Q: How does a binder cover an oily patch of leucine and methionine bordered by positively charged arginine and lysine? That is the problem at this site on a Thermodesulfobacteriota protein related to Che-family two-component response regulators.

The target, possibly one domain of the protein: MKILIIDDTRLSRMMLMKRMPEKIRNTATIIQGENGQEAVDLYREHSPDILFLDLTMPVMDGFEALTLIMAHDPQAIVYIVTADVQAKSKEKVVASGATEMEAKPISAERLTEILASLPESA

The starting 90-residue minibinder: MEEIAKKLYDEFKKNGISEELKEVLKKLIKEGIIDEDEADYIEILLSVLFDKDLNREEIEKYKDQILPELTSEEAKEIVKSMYDEYLKEQ

In silico complex, binder last:
Amino acid sequence: MKILIIDDTRLSRMMLMKRMPEKIRNTATIIQGENGQEAVDLYREHSPDILFLDLTMPVMDGFEALTLIMAHDPQAIVYIVTADVQAKSKEKVVASGATEMEAKPISAERLTEILASLPESA
Amino acid sequence: MEEIAKKLYDEFKKNGISEELKEVLKKLIKEGIIDEDEADYIEILLSVLFDKDLNREEIEKYKDQILPELTSEEAKEIVKSMYDEYLKEQ
């Protein structure tokens, strides 16, 4: 399983990784990036099974990164994890193809549900 | 809170994320002193304080990023006191 985590603060990435089920944290390939440009580049390079994407980032924000990633891979599984929980932001990311928007920090229970819902690799 | 912070710091220093450390945090949550988010931030700070690859300035930045995420004054006191324990050992 390849998991891509994109957030401009390392603390946020550490919290998300800490809350992963231990088996997944210990066996998955976890790829990290710090901005929207890295999200696009790393997604194209690694073809991750799931992307956790922050919205507010330098260089390129998460809205633009989401649009580019969905254009590249319309089947991408993208969870937006953000402090910005405004209804307009939720509508925009879902309309752009995000699987769902989650408030930061995402709970361990919710993260377990998300990761358990992923299709098994063939 | 200083005594709790020193207990958490010393337990992590000796045994890492041990069952004893988790029980201290669970008790604080059960008593309503901190919540689950705050307990996880405390564990992250402990990991940062003992990370050999981080310098003092980087560690201070993590503490300063964690403090605004805490809503409980008790959690803030624990974090500040654990950072003070780190400074004493430098």
């Amino acid at each position: 399983m390849k998991i891509l985590i994109i957030d401009d603060t390392r603390l946020s990435r550490m919290m998300l990784m800490k809350r992963m089920p231990e088996k997944i944290r210990n066996t998955a390939t976890i790829i990290q990036g710090e901005n929207g440009q890295e999200a696009v580049d790393l997604y194209r390079e690694h073809s991750p099974d799931i992307l956790f994407l922050d919205l507010t980032m330098p260089v390129m924000d998460g809205f633009e990164a989401l649009t580019l990633i969905m254009a590249h891979d319309p089947q991408a599984i993208v969870y937006i994890v953000t402090a910005d929980v405004q209804a307009k932001s939720k509508e925009k990311v879902v309309a752009s193809g995000a699987t769902e928007m989650e408030a930061k920090p995402i709970s361990a229970e919710r993260l377990t549900e998300i990761l358990a819902s992923l299709p098994e690799s063939a | 809170m200083e005594e709790i912070a020193k207990k958490l710091y010393d337990e992590f220093k000796k045994n890492g994320i041990s069952e004893e450390l988790k029980e201290v945090l669970k008790k604080l949550i059960k008593e309503g002193i901190i919540d689950e988010d705050e307990a996880d931030y405390i564990e992250i700070l402990l990991s940062v304080l003992f990370d050999k690859d981080l310098n003092r300035e980087e560690i201070e930045k993590y503490k300063d990023q964690i403090l605004p995420e805490l809503t409980s004054e008790e959690a803030k006191e624990i974090v500040k006191s654990m950072y003070d324990e780190y400074l004493k050992e430098q």

A: Binder Y41 and I44 on helix 3, with Y62 and I66 on helix 4, cover target L11, M14 and M15. Binder D37 and D40 form salt bridges with target R19, and binder E43 forms one with target K18. All structures and outcomes here are computed, and none is measured.

Q: What does the binder mutation Y62→I do?

A: It outperforms the start in silico and gives the new working design. Tyrosine hydrogen-bonds to target R10 and rests against R10 and M14, whereas isoleucine only grazes R10. Binder V48 now meets target M14, so removing the ring may let helix 3 settle closer.

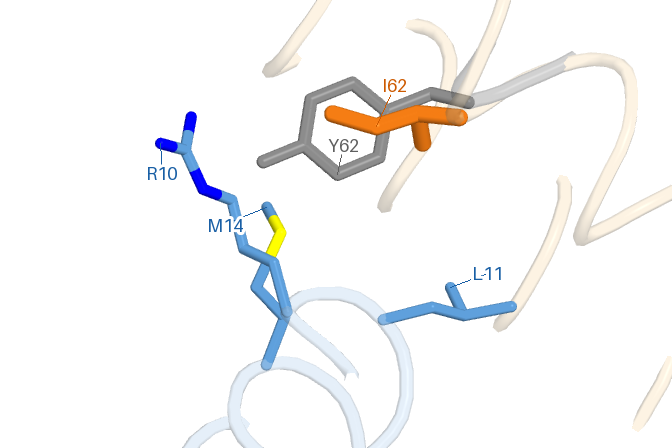
Y62→I near target R10, L11 and M14, with the old side chain gray, the new one orange and target residues blue. Dashes in these pictures mark polar contacts in a single prediction; only those that persist from model to model count as bonds in the text.

Q: And I62→M?

A: It is predicted to be tolerated, without gain, so isoleucine stays. Methionine reaches target R10 and L11, and binder L54 also meets that arginine, but the added contact brings no evident benefit.

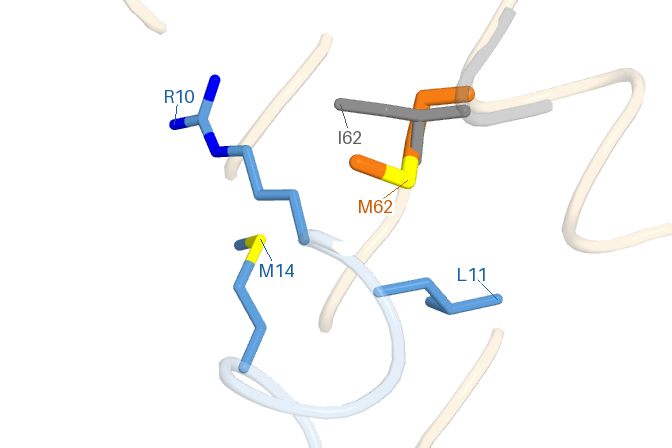
I62→M with target R10, L11 and M14.

Q: What about Y41→I + E43→D on helix 3?

A: This variant is a far poorer predicted binder, with no reliable placement on the target. Isoleucine may not cover target L11 and M15 as the ring does, and the shorter aspartate may miss target K18. Either could be responsible.

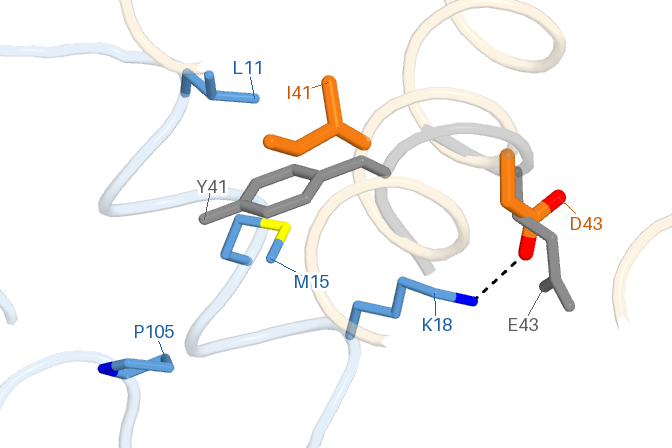
Y41→I + E43→D with target L11, M15, K18 and P105.

Q: How does D40→V + Y41→N + L54→A fare?

A: It underperforms badly in silico, and its docking is uncertain. Valine cannot form the salt bridge to target R19, and polar asparagine seems ill suited to target L11 and M15. Binder L54, in a loop, only brushes target R10, so its loss may matter less.

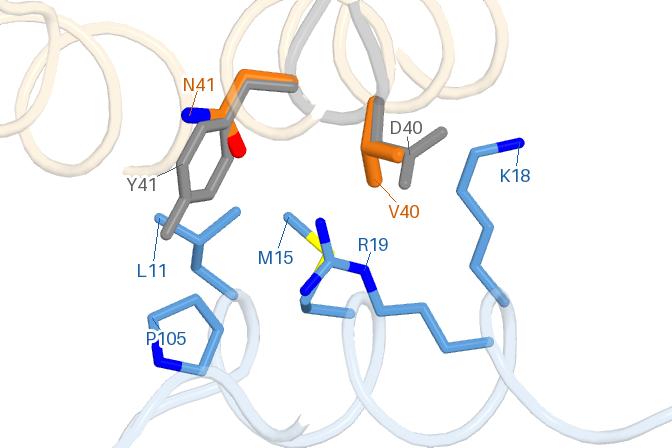
D40→V + Y41→N overlaid on the earlier pose, with target L11, M15, K18, R19 and P105.

Q: And E36→Q + E58→V?

A: The pair is predicted to be very damaging. Position 36 skims target R19 either way, and position 58 goes from no stable contact to grazing target R10, so contacts do not explain it. Losing negative charge near a positive site might contribute.

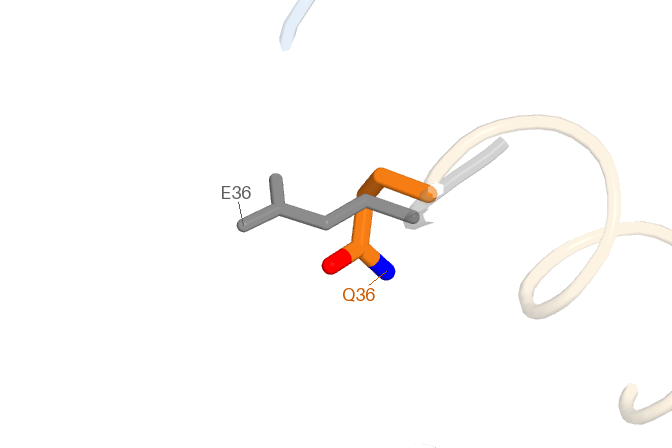
E36→Q, with no target residue close enough to draw.

Q: What happens with D37→L + D40→W?

A: A much weaker binder is expected, and no dependable complex emerges. Both acidic partners of target R19 become hydrophobic, probably leaving its charge unmatched, and tryptophan may crowd target M15 and K18.

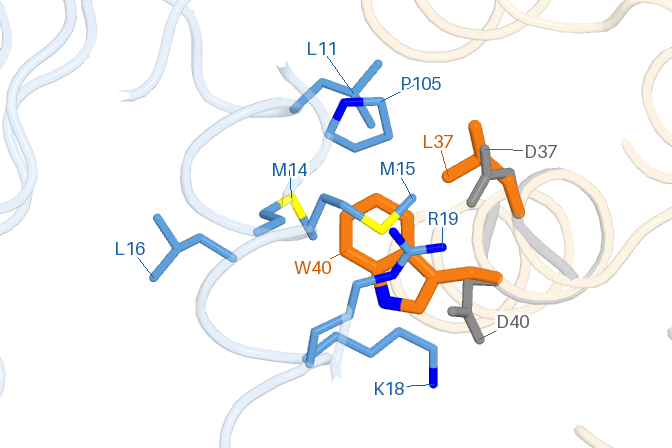
D37→L + D40→W overlaid on the earlier pose, with target L11, M14, M15, L16, K18, R19 and P105.

Q: And D40→E + I44→G + I62→A?

A: It is far inferior by the score and cannot be placed reliably. Glycine removes the side chain lying against target L11, M14, M15 and K18, and can destabilize a helix. That is a plausible cause, though the longer acid at 40 and the alanine at 62 may share the blame.

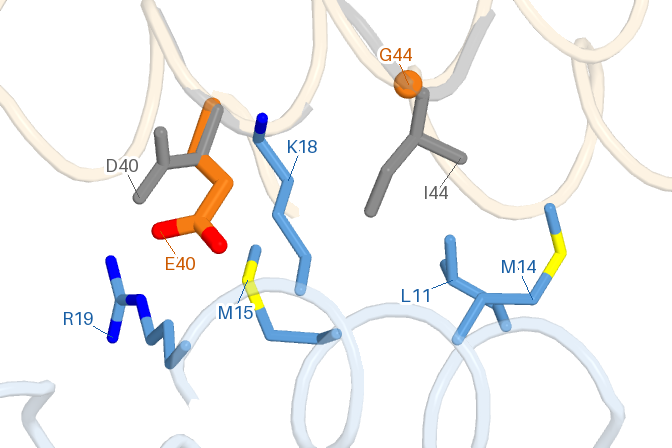
I44→G + D40→E overlaid on the earlier pose, with target L11, M14, M15, K18 and R19.

Q: What of D37→M + E43→D + V48→W?

A: This variant underperforms by a wide margin in silico, leaving its binding geometry unresolved. It removes an acid facing target R19, shortens the one facing target K18 and puts a bulky ring where valine meets target M14. Any of these could disturb the fit.

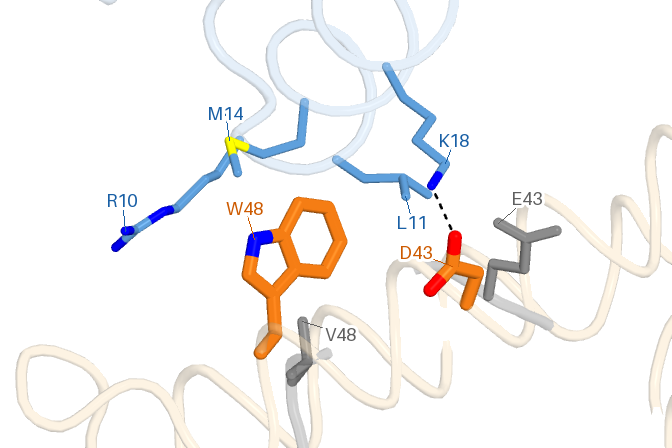
V48→W + E43→D with target R10, L11, M14 and K18.

Q: And D40→Y + Y41→M + I62→D?

A: Predicted binding is much poorer, with no trustworthy arrangement. Target R19 loses an acidic partner, and target L11 and M15 lose their aromatic cover. Aspartate at 62 might suit target R10, but its own effect is hidden.

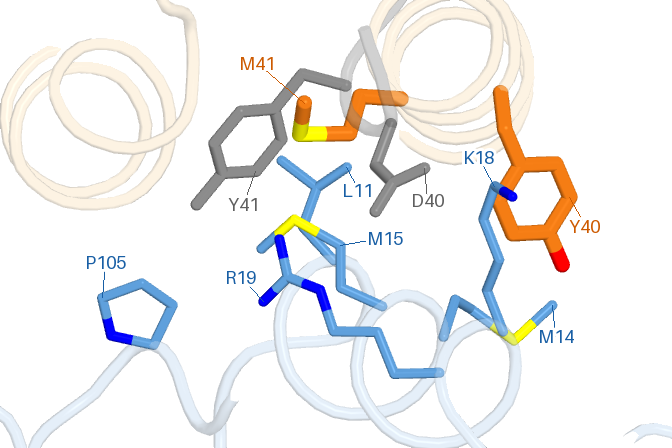
Y41→M + D40→Y with target L11, M14, M15, K18, R19 and P105.

Q: How about K22→E + S47→D?

A: The pair is predicted to be advantageous and enters the working design. Neither position, on helices 2 and 3 respectively, holds a stable target contact before or after. A more negative binder may attract the positive site from a distance, though that is an inference.

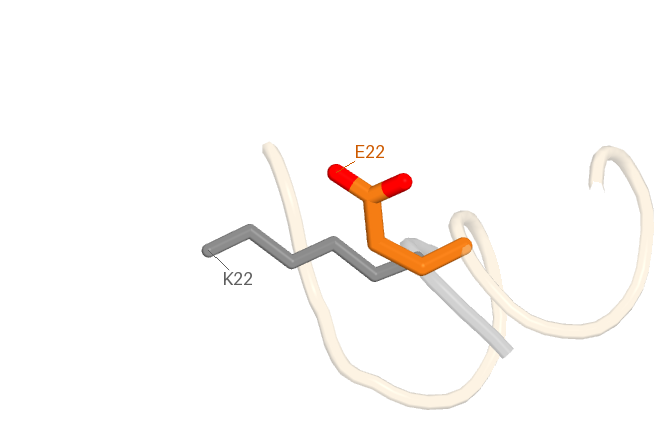
K22→E, with no target residue close enough to draw.

Q: And K52→P + L54→D + I62→M?

A: This is a better predicted binder and becomes the working design. Where leucine only brushes target R10, D54 forms a salt bridge. M62 rests against target R10 and L11, replacing isoleucine's glancing contacts. Position 52 still lacks stable contact, though proline may stiffen the loop. Since I62→M alone is neutral in the earlier background, the salt bridge is an appealing explanation, but no variant isolates it.

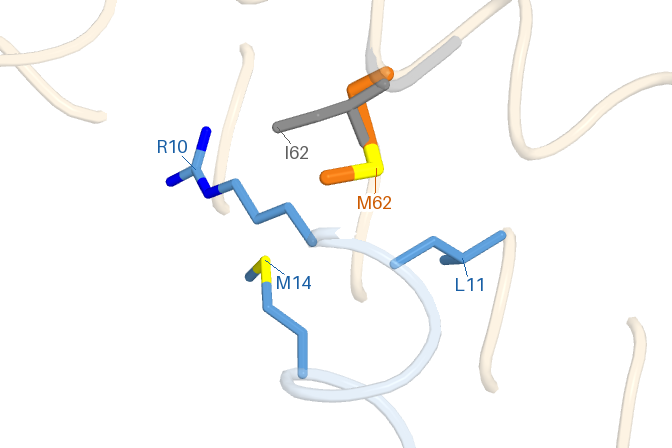
I62→M with target R10, L11 and M14.

Q: What does I44→V do?

A: It is expected to give a weaker binder, so I44 stays. Isoleucine touches target L11, M14, M15 and K18, while valine keeps only M14. Being one carbon smaller apparently leaves the patch underfilled.

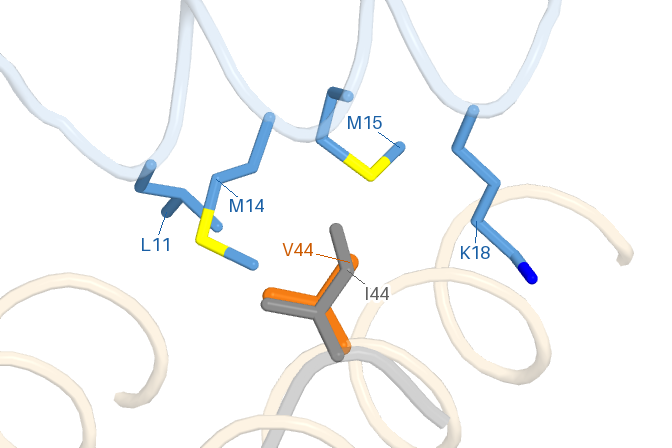
I44→V with target L11, M14, M15 and K18.

Q: And E19→Q + E43→L?

A: Together they are predicted to be severely damaging. L43 loses glutamate's salt bridge and packing with target K18, and the binder shifts. Binder position 19 has no lasting contact either way, making 43 the likelier cause.

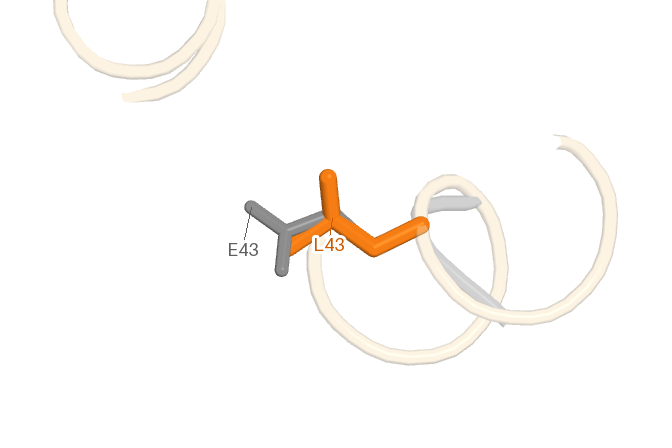
E43→L with the old binder overlaid on the new pose and no target residue close enough to draw.

Q: What about D40→E + M62→W?

A: By the score it is far inferior, and no convincing complex forms. Glutamate keeps the charge but may misalign it with target R19, while tryptophan may be too large for methionine's place against target R10 and L11.

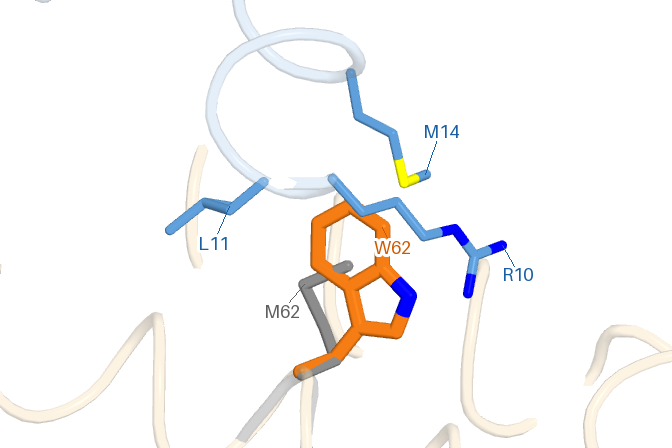
M62→W overlaid on the earlier pose, with target R10, L11 and M14.

Q: And E19→Q alone?

A: Predicted binding is about unchanged, and the mutation is not kept. Neither side chain engages the target from helix 2, which points to E43→L as the problem in the earlier pair.

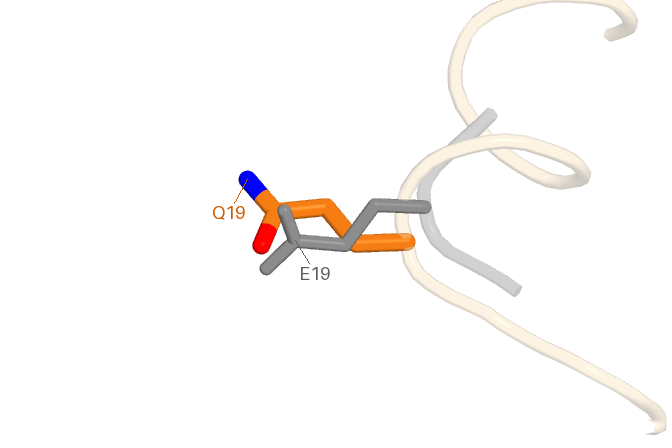
E19→Q, with no target residue close enough to draw.

Q: How does F12→Y + E19→Q compare?

A: It roughly ties in silico, so the working design stands. Binder position 12, on helix 1, lacks stable target contact with or without the hydroxyl, and binder position 19 remains uninvolved.

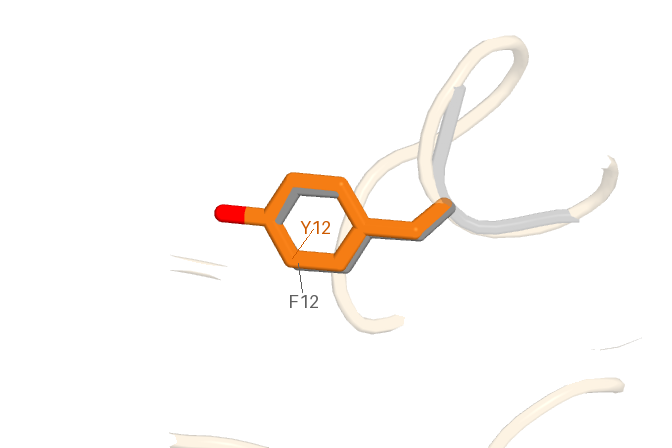
F12→Y, with no target residue close enough to draw.

Q: And L49→I + E89→A?

A: The pair is predicted to be tolerated but is not adopted. These positions, on helices 3 and 5, make no persistent target contact in either form.

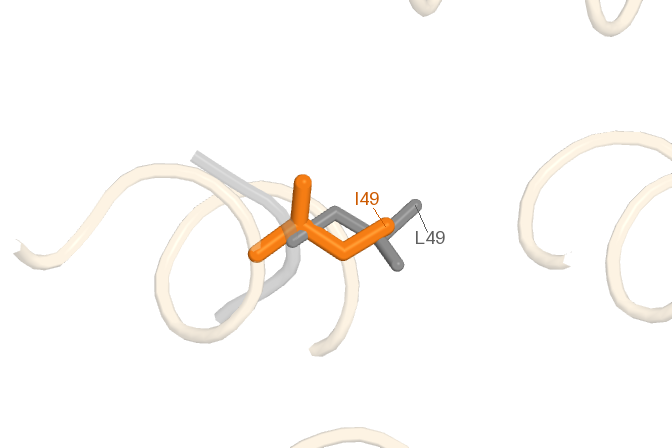
L49→I, with no target residue close enough to draw.

Q: What comes of E43→L + I44→V?

A: It is a far poorer predicted binder, with no reliable placement. Losing the acid facing target K18 probably compounds valine's thinner coverage of the hydrophobic patch.

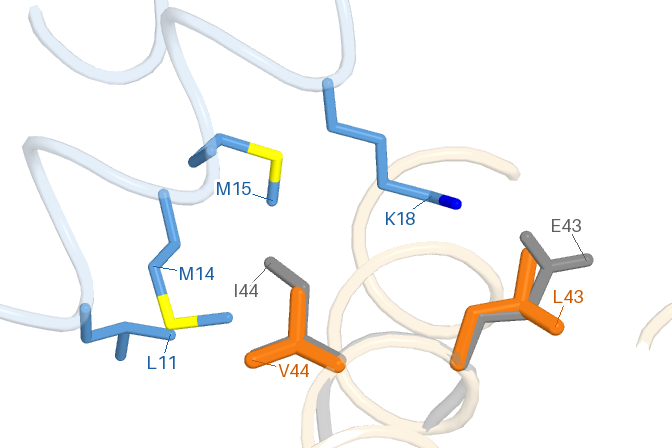
E43→L + I44→V overlaid on the earlier pose, with target L11, M14, M15 and K18.

Q: And E73→D?

A: It is about level by the score and is not carried forward. This helix 5 position keeps its charge, and neither acid has a stable target partner.

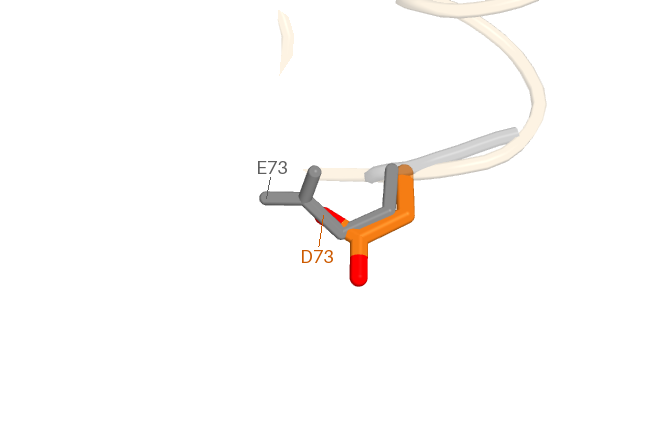
E73→D, with no target residue close enough to draw.

Q: Which design is best overall?

A: The one carrying K22→E + S47→D + K52→P + L54→D + Y62→M. It far outperforms the start in silico, with a confidently predicted interface.

Its sequence: MEEIAKKLYDEFKKNGISEELEEVLKKLIKEGIIDEDEADYIEILLDVLFDPDDNREEIEKMKDQILPELTSEEAKEIVKSMYDEYLKEQ

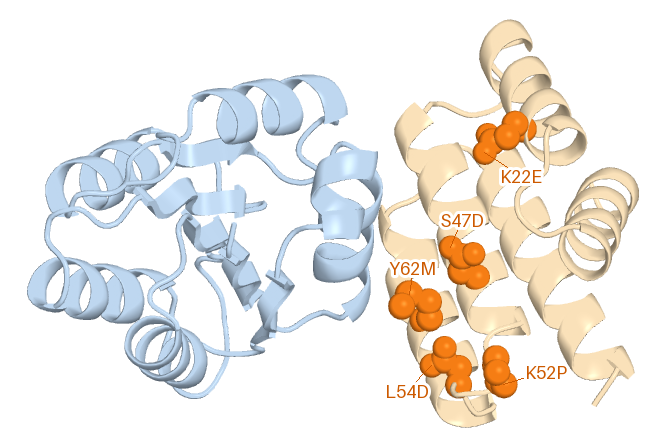
The final complex, with the target pale blue, the binder pale orange and side chains that differ from the start as orange spheres.

Q: What does this target want from a binder?

A: The predictions favor a fitted hydrophobic center bordered by acids. Binder Y41, I44, V48, M62 and I66 cover target L11, M14 and M15, while binder Q65 hydrogen-bonds to the backbone of target L11. Position 44 prefers isoleucine to valine, and 62 does better with isoleucine or methionine than with tyrosine. Around them, binder D37 and D40 pair with target R19, binder E43 with target K18, and binder D54 with target R10.

Extra negative charge may help, although some acids away from the interface are dispensable. The predictions argue against shrinking I44 or neutralizing E43. They also caution against replacing D37, D40 or Y41, changing the length of interface acids, or adding tryptophan at the interface, though that evidence comes only from combined mutations.